The target was a polymerase nucleotidyl transferase domain-containing protein from Pseudomonadota.

Target sequence: MRAEQSIWFAAFRSELEAWAFRSPLVNGLLIVGSYGRGVPRPDSDIDVMIISQRPEELLTRNDWLELFGHPERIMQETWGVVQSLRVQYLRGPEVEFTVGSPQWVALPLDDGTRKVLQGGALLIYDGLGGAVLKALTASQVSPA

Starting nanobody, numbered sequentially along the chain rather than by an antibody scheme: EVQLVESGGGLVQAGGSLRLSCVASGITYSHGVRAWYRQPPGNERDWVATIFRDLTEYADSVKGRFTVSRDNAKNTLYLQMNSLEPEDTATYYCWDFHYRIWGQGTLVTVSS

Predicted starting complex, target first:
């Protein structure tokens, strides 16, 4: 990871953490994908998984996206039972914020959830009494 | 380069106690999820305990006897093992969920 990329990500991670602790709409938050594994390429997107008891409020309110930089482009996408906001930040990376309900981390894990969590994750916030942590642990029951 | 190094293993009599340490180096985020696993001789690795901030989880077989804790200023993960039983004999490994790396392990032998 290049130095400028690392600085941007560290600041982003710090702001995500602060936002998660203060926002009642954020009940869990993980960074997944290549950044979740700590091995991003220079052109890697940042993949964020948000667990919310009110996912549609996050998806319809775009004001929180400005906490992390200046959005140049925002696109909303649907992926099965979850939806995402794909954001290109000015002088920054593209970030995909995927939002799902607490059911996304329910045990036993859905196969899709298990695949995402097994691929590597950085847990930022668990506001569900350890439910996100339990899902992450369960996804690693047999790490090869 | 990120590394995990376990220490504190050794030979102990049943009913005894040990404290294991896992020092992390080269990390840029100290609040990530950490875990202890163990591999009994001739067996697969089994999950022991997980910690994230003030949240902890334990395998049923160690609950009430083992305590996981961490000191983020020292980048160190601990496992306090009390009331040790011969079945606790294993190599104990530290695991980081973000970097997906193992330490080299520390051997604990519990004699009857």

All structures were computer models, and every effect on binding was predicted from their interfaces rather than measured.

The first candidate swapped the nanobody's Thr28 to Asn in CDR1 and Tyr99 to Asp in CDR3. Both original residues lay at the edge of the interface, Thr28 grazing the target's Arg13 and Tyr99 its Arg37. The pair was predicted to bind worse than the starting design and was dropped. Asn28 still only brushed Arg13, while Asp99 formed no lasting contact, despite offering a negative charge near an arginine. The nanobody's Arg100 also lost its packing against the target's Arg37 and Gly120. A loosening of CDR3 may explain the result, although neither swap was tested alone.

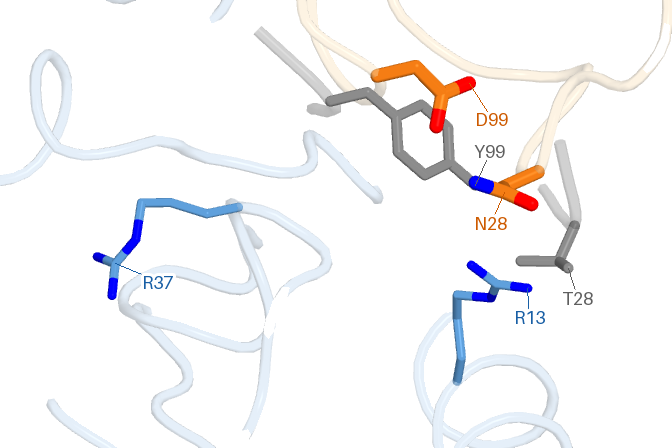
Thr28 to Asn and Tyr99 to Asp near the target's Arg13 and Arg37, with old side chains in gray, new ones in orange and target residues in blue. Throughout, dashed lines are the polar contacts of just the one model drawn; only those that persist from model to model count as bonds in the text.

Next, His98 in CDR3 was changed to Ser. The histidine had hydrogen bonded to the backbone of the target's Gly36 and rested against Gly36 and Leu122. This swap was expected to enhance affinity, and the candidate became the best design so far. Serine kept the bond to Gly36 and the contact with Leu122, and its backbone now hydrogen bonded to that of the target's Ala121. In CDR1, Tyr29 gained packing against the target's Phe9 and Gly38 and a hydrogen bond to the backbone of Tyr35. The smaller side chain probably let both loops settle closer to the target.

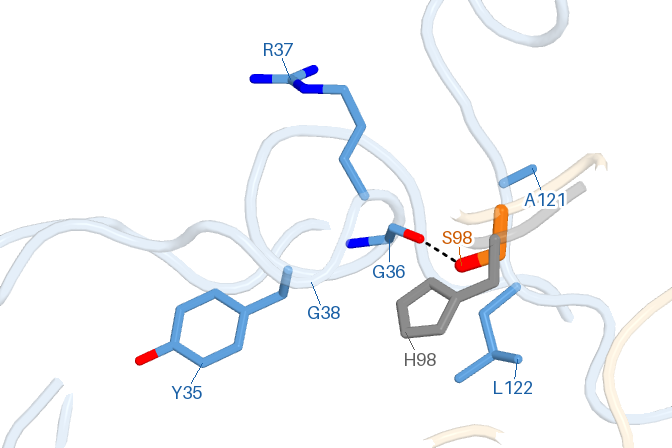
His98 to Ser, with the target's Gly36, Ala121 and Leu122.

On this background, Arg100 in CDR3 was swapped to Tyr. The arginine had lain along the target's Gly119 and Gly120 and hydrogen bonded to the backbone of Gln118. Predicted binding was far worse, so Arg100 stayed. Tyrosine touched only Gly120, and the nanobody's Tyr29 lost its recently acquired contacts with Phe9, Tyr35 and Gly38. Glycines leave the backbone exposed, and a rigid ring may have followed that surface less well than a flexible chain, disturbing the fit nearby.

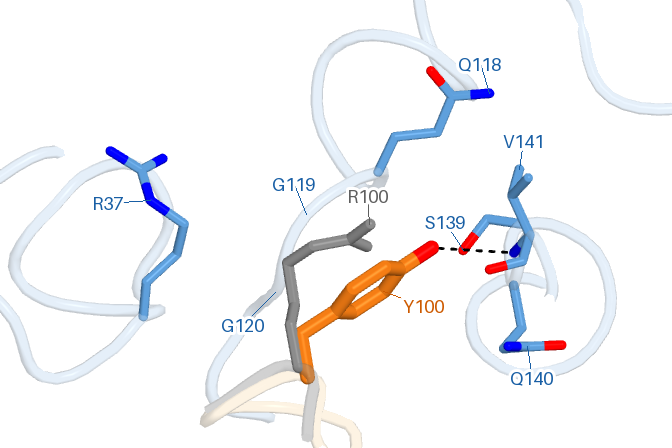
Arg100 to Tyr beside the target's Gln118, Gly119 and Gly120.

Another candidate changed Tyr29 to Asp. This CDR1 tyrosine had packed against the target's Phe9, Arg13, Gly38 and Leu122, besides bonding to the backbone of Tyr35. The swap was expected to reduce affinity and was not kept. Aspartate formed a salt bridge with Arg13 and still touched Leu122, but it reached none of the other partners, and the nanobody's Ser98 lost contact with Leu122. An exposed charge pair, which competes with water, was apparently poor compensation for the surface covered by an aromatic ring.

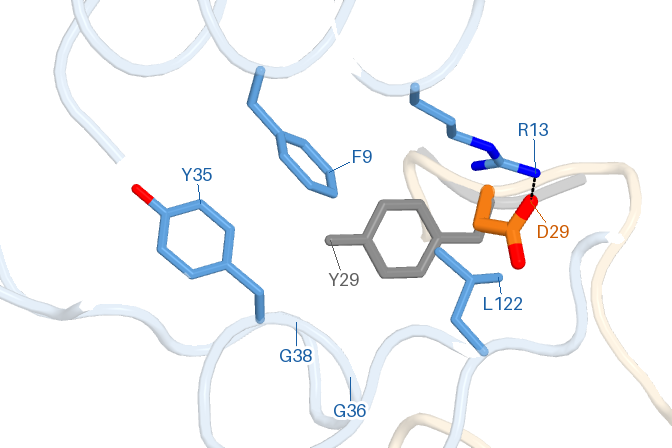
Tyr29 to Asp among the target's Phe9, Arg13, Tyr35, Gly38 and Leu122.

Gly32 to Ala in CDR1 was then combined with Tyr99 to Arg in CDR3. Gly32 had made only faint contact with the target's Leu122, and Tyr99 with its Arg37 and Gly38. Together the swaps were predicted to bind better, and both entered the best design so far. Ala32 remained marginal, whereas Arg99 packed against Gly38 and hydrogen bonded to its backbone. The framework residue Trp102 meanwhile lost contact with the target's Pro143. Arginine's long reach to the backbone was a plausible source of the gain, but alanine could also have helped by stiffening CDR1.

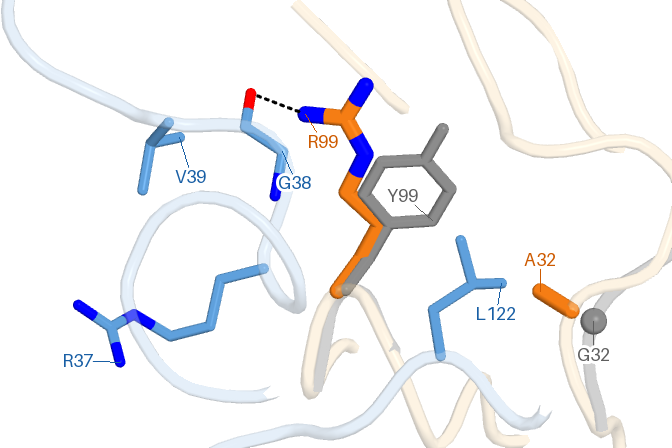
Gly32 to Ala and Tyr99 to Arg, with the target's Arg37, Gly38 and Leu122.

The following swap was Phe97 to Leu, in CDR3. The ring had rested on the target's Leu136, Thr137 and Gln140, while the residue's backbone hydrogen bonded to that of Ala121. With leucine the nanobody was predicted to bind worse, and phenylalanine was retained. Leu97 touched Leu136 and Gln140 but lost Thr137 and the bond to Ala121. Although Trp102 regained the target's Pro143, the nanobody's Val33 parted from Leu136, Trp95 from Gln140, and Ser98 no longer bonded to Gly36. These scattered losses suggested that the ring helped position the whole loop.

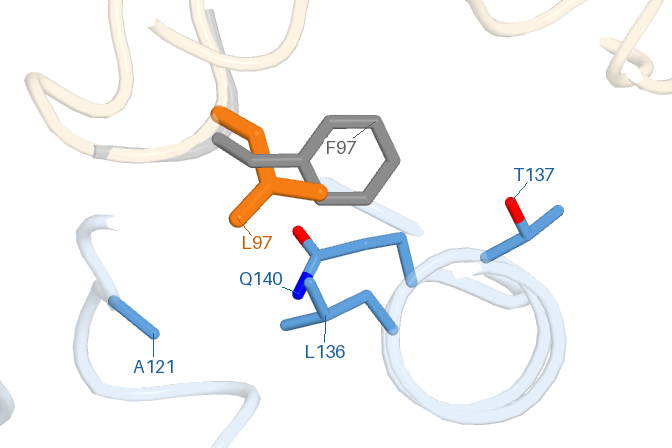
Phe97 to Leu, with the target's Ala121, Leu136, Thr137 and Gln140.

In CDR2, Glu57 was shortened to Asp. The glutamate had packed against Leu133 and Lys134 on a target helix, formed a salt bridge with Lys134, and hydrogen bonded to Thr137 and the Lys134 backbone. Expected affinity was essentially unchanged, and the swap was not adopted. Aspartate kept the packing and salt bridge with Lys134 but gave up the rest. The lost hydrogen bonds therefore seemed to have contributed little, as long as the side chain still engaged the lysine.

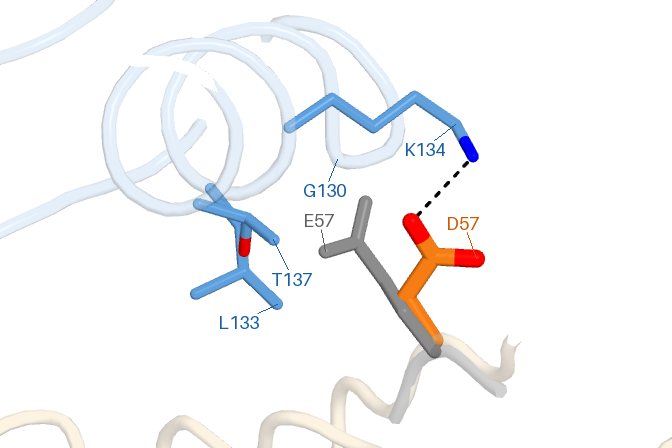
Glu57 to Asp beside the target's Leu133, Lys134 and Thr137.

Two neighbours in CDR2 were swapped together, Phe52 to Leu and Arg53 to Tyr. Phe52 had covered the target's strand from Leu123 through Ile124 and Tyr125 to Asp126, as well as Leu133 on the helix. Arg53 had formed a salt bridge with Glu17, packed against Phe21 and hydrogen bonded to the backbone of Ile124. The combination was expected to reduce affinity sharply and was discarded. Leu52 reached only Leu123 and Leu133. Tyr53 preserved the Phe21 and Ile124 contacts but offered Glu17 a neutral hydrogen bond, and the nanobody's Glu57 lost its bond to Thr137. Reduced coverage of the strand, the missing charge, or both could have been responsible.

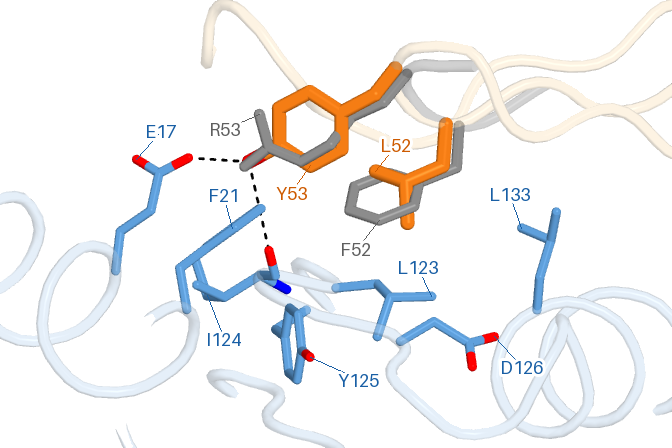
Phe52 to Leu and Arg53 to Tyr, with the target's Glu17, Phe21, Leu123 to Asp126, and Leu133.

A further candidate paired Tyr29 to Val with Phe52 to Tyr. It thus altered both the CDR1 ring lying among the target's Phe9, Arg13, Gly38 and Leu122 and the CDR2 ring spanning its strand and Leu133. It was predicted to bind far worse, and neither swap was kept. Val29 merely skimmed Arg13 and Leu122. Tyr52 hydrogen bonded to the backbone of Leu123 and Ile124 but packed only against Leu123 and Leu133. The nanobody's Arg53 lost its bond to Ile124, and Glu57 its salt bridge to Lys134. The added hydroxyl may have displaced CDR2, though the loss of the Tyr29 ring could also account for the decline.

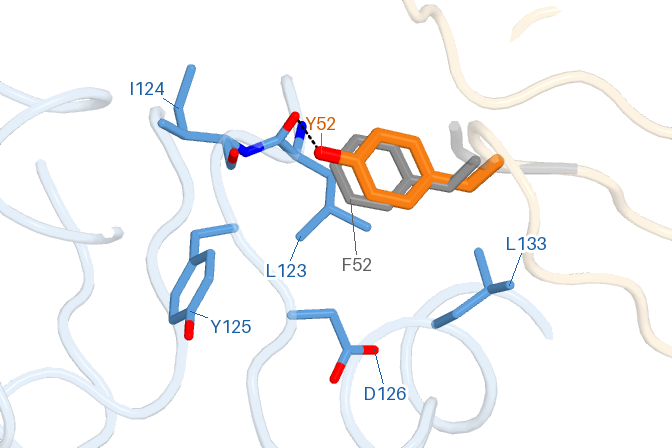
Phe52 to Tyr, with the target's Leu123 to Asp126, and Leu133.

Phe52 to Tyr was also tried with Leu55 to Gly. Both CDR2 residues had touched the target's Asp126, with Phe52 extending along the strand and over to Leu133. Here too the prediction was for much worse binding, leaving the best design so far in place. The complex could not be modelled reliably, so no new contacts could be assigned. Glycine removes a side chain and loosens the backbone, but its effect could not be separated from that of the tyrosine.

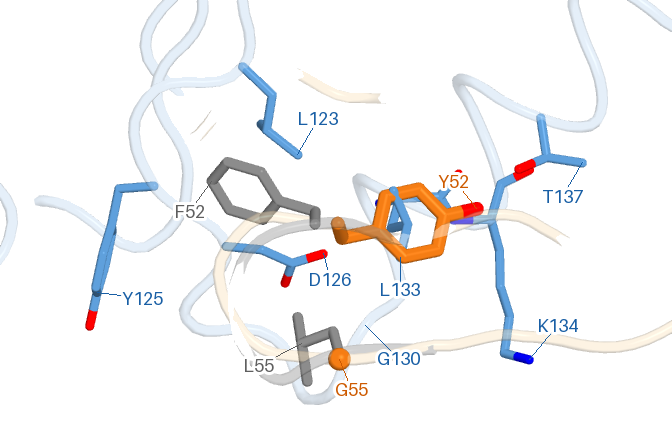
Phe52 to Tyr and Leu55 to Gly, laid onto the earlier design's pose near the target's Leu123, Tyr125, Asp126 and Leu133.

Phe52 was then swapped to Ile alone, placing a branched aliphatic group where the ring had met the target's Leu123 to Asp126 and Leu133. A large reduction in affinity was expected, and Phe52 remained. Again no trustworthy binding arrangement emerged. Because nothing else had changed, this candidate showed that hydrophobicity at this position was not enough in the models. Taken with the leucine and tyrosine variants, it suggested a preference for a flat ring without a polar tip.

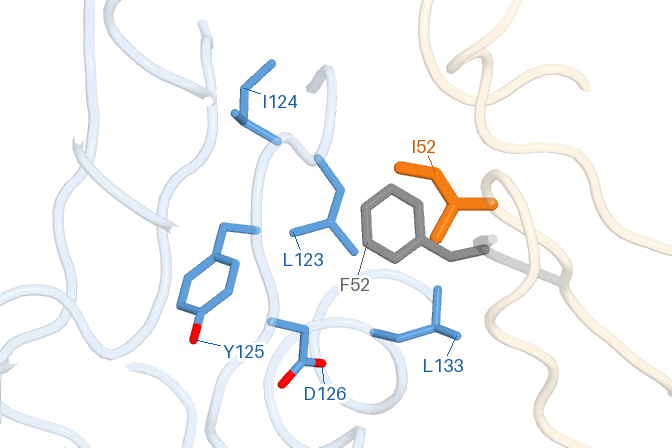
Phe52 to Ile, with the target's Leu123 to Asp126, and Leu133.

The next candidate combined Val33 to Ala in CDR1 with Glu57 to Leu in CDR2. Val33 had packed against the target's Leu123, Leu133 and Leu136, while Glu57 had lain against Leu133 and Lys134, with polar bonds to Lys134 and Thr137. This design was predicted to bind better and became the best design so far. Ala33 only lightly touched the leucines, and Leu57 packed against Leu133 and Lys134 without any polar bond. The nanobody's Tyr29 shifted, leaving Phe9, Tyr35 and Gly38 to hydrogen bond with the target's Glu17 and pack against Ile124. Leucine may have suited the nonpolar stem of the lysine, and alanine may have allowed CDR1 to reseat, but their shares of the gain were unresolved.

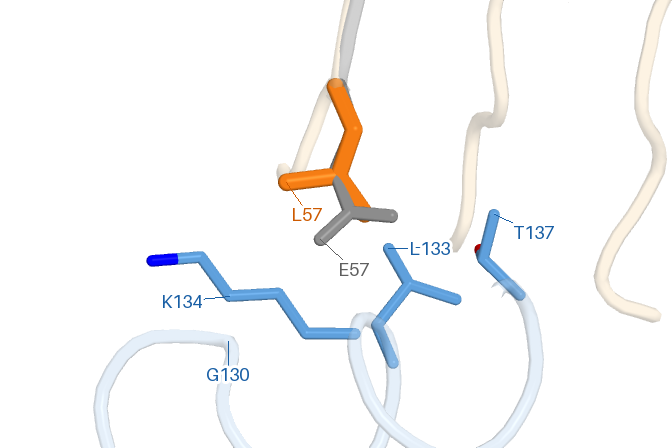
Glu57 to Leu beside the target's Leu133, Lys134 and Thr137.

Two arginines were then replaced, Arg53 to Lys and Arg100 to Ile. The former had engaged the target's Glu17, Phe21 and Ile124, and the latter Gln118, Gly119 and Gly120. The candidate was predicted to bind about as well as the best design so far, which was retained. Lys53 kept the salt bridge and the bond to Ile124 but lost Phe21, while Ile100 packed against Arg37 and Gly119 without bonding to Gln118. Elsewhere in the nanobody, Thr28 gained packing and a hydrogen bond with Gly38, Tyr29 traded Glu17 and Ile124 for Phe9, and Phe52 lost Tyr125. Neither arginine appeared indispensable, although opposing effects may have cancelled.

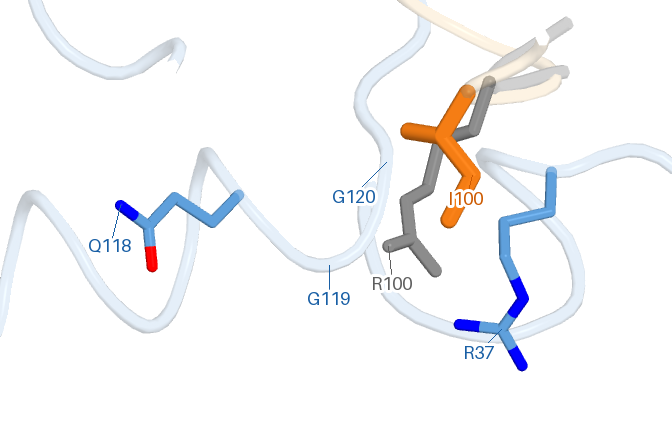
Arg100 to Ile, with the target's Arg37, Gln118, Gly119 and Gly120.

Phe97 in CDR3 was also swapped to Tyr. At this stage it packed against the target's Leu136 and Thr137 and shared a backbone hydrogen bond with Ala121. Expected affinity hardly moved, so phenylalanine stayed. Tyrosine preserved all these contacts and added packing against Gln140. Given the earlier result with leucine, the site seemed to favor an aromatic ring while leaving room for a hydroxyl.

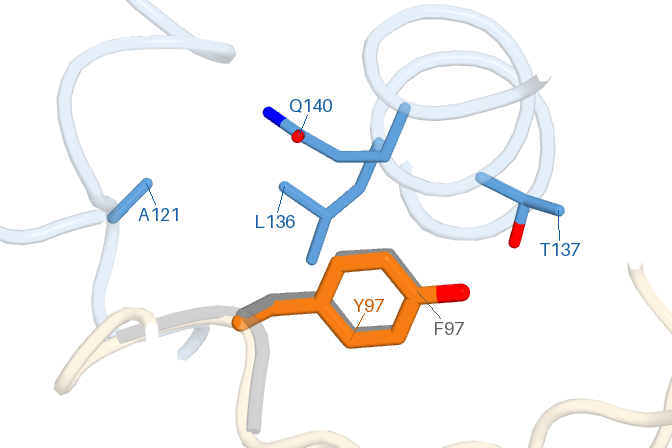
Phe97 to Tyr, with the target's Ala121, Leu136, Thr137 and Gln140.

Another swap trimmed Leu57 to Ala, removing most of the CDR2 side chain that lay against the target's Leu133 and Lys134. This was expected to reduce affinity and was not carried forward. Alanine made no persistent contact with the target. Glutamate, aspartate and leucine had all reached Lys134, so the likely requirement was enough length to meet the helix, with or without a charge.

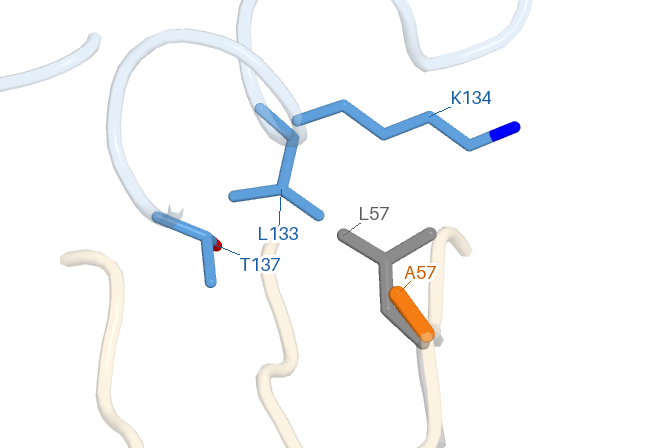
Leu57 to Ala near the target's Leu133 and Lys134.

Ile51 to Val and Arg53 to Phe were introduced together in CDR2. Ile51 had only glanced off the target's Leu133, whereas Arg53 had held Glu17, Phe21 and the backbone of Ile124. The candidate was predicted to bind far worse and was set aside. Neither new residue kept a stable contact, and the nanobody's Tyr29 lost Glu17 and Ile124. Phenylalanine can supply neither a charge nor a side-chain hydrogen bond, making it the likelier cause, although an effect of Val51 on the loop could not be excluded.

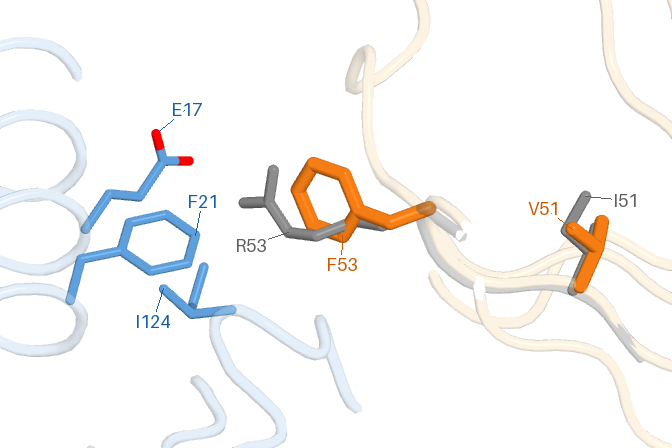
Ile51 to Val and Arg53 to Phe, with the target's Glu17, Phe21 and Ile124.

The best design overall carried Gly32 to Ala, Val33 to Ala, Glu57 to Leu, His98 to Ser and Tyr99 to Arg. It was predicted to bind far better than the starting nanobody, and its interface was modelled with confidence.

Final sequence: EVQLVESGGGLVQAGGSLRLSCVASGITYSHAARAWYRQPPGNERDWVATIFRDLTLYADSVKGRFTVSRDNAKNTLYLQMNSLEPEDTATYYCWDFSRRIWGQGTLVTVSS

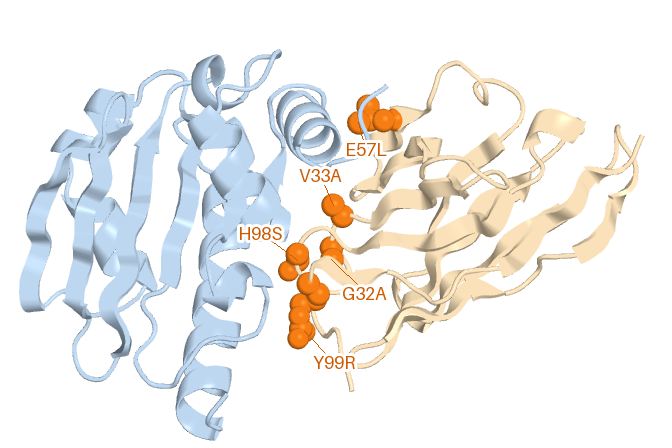
The whole final complex, with the target in pale blue, the nanobody in pale orange and side chains that differ from the start as orange spheres.

The predictions favored a binder anchored by Phe52 across the target's Leu123 to Asp126 strand and Leu133, next to a long, positively charged residue at position 53 that could reach Glu17 and the Ile124 backbone. They also favored tyrosine at binder position 29 against Arg13 and Leu122, an aromatic ring at 97 against Leu136 and Thr137, and a side chain at 57 long enough to meet Lys134, with leucine in the best design. Along the target's exposed backbone around Gly36 to Gly38 and Gln118 to Ala121, the preferred CDR3 had a small serine at 98 followed by flexible arginines, although the case for Arg99, like that for Ala32 and Ala33, rested on paired swaps. The predictions argued against replacing Phe52, shrinking the residues at 29 or 97, cutting 57 back to alanine, or placing tyrosine at 100, and, less directly, against aromatic rings at 53.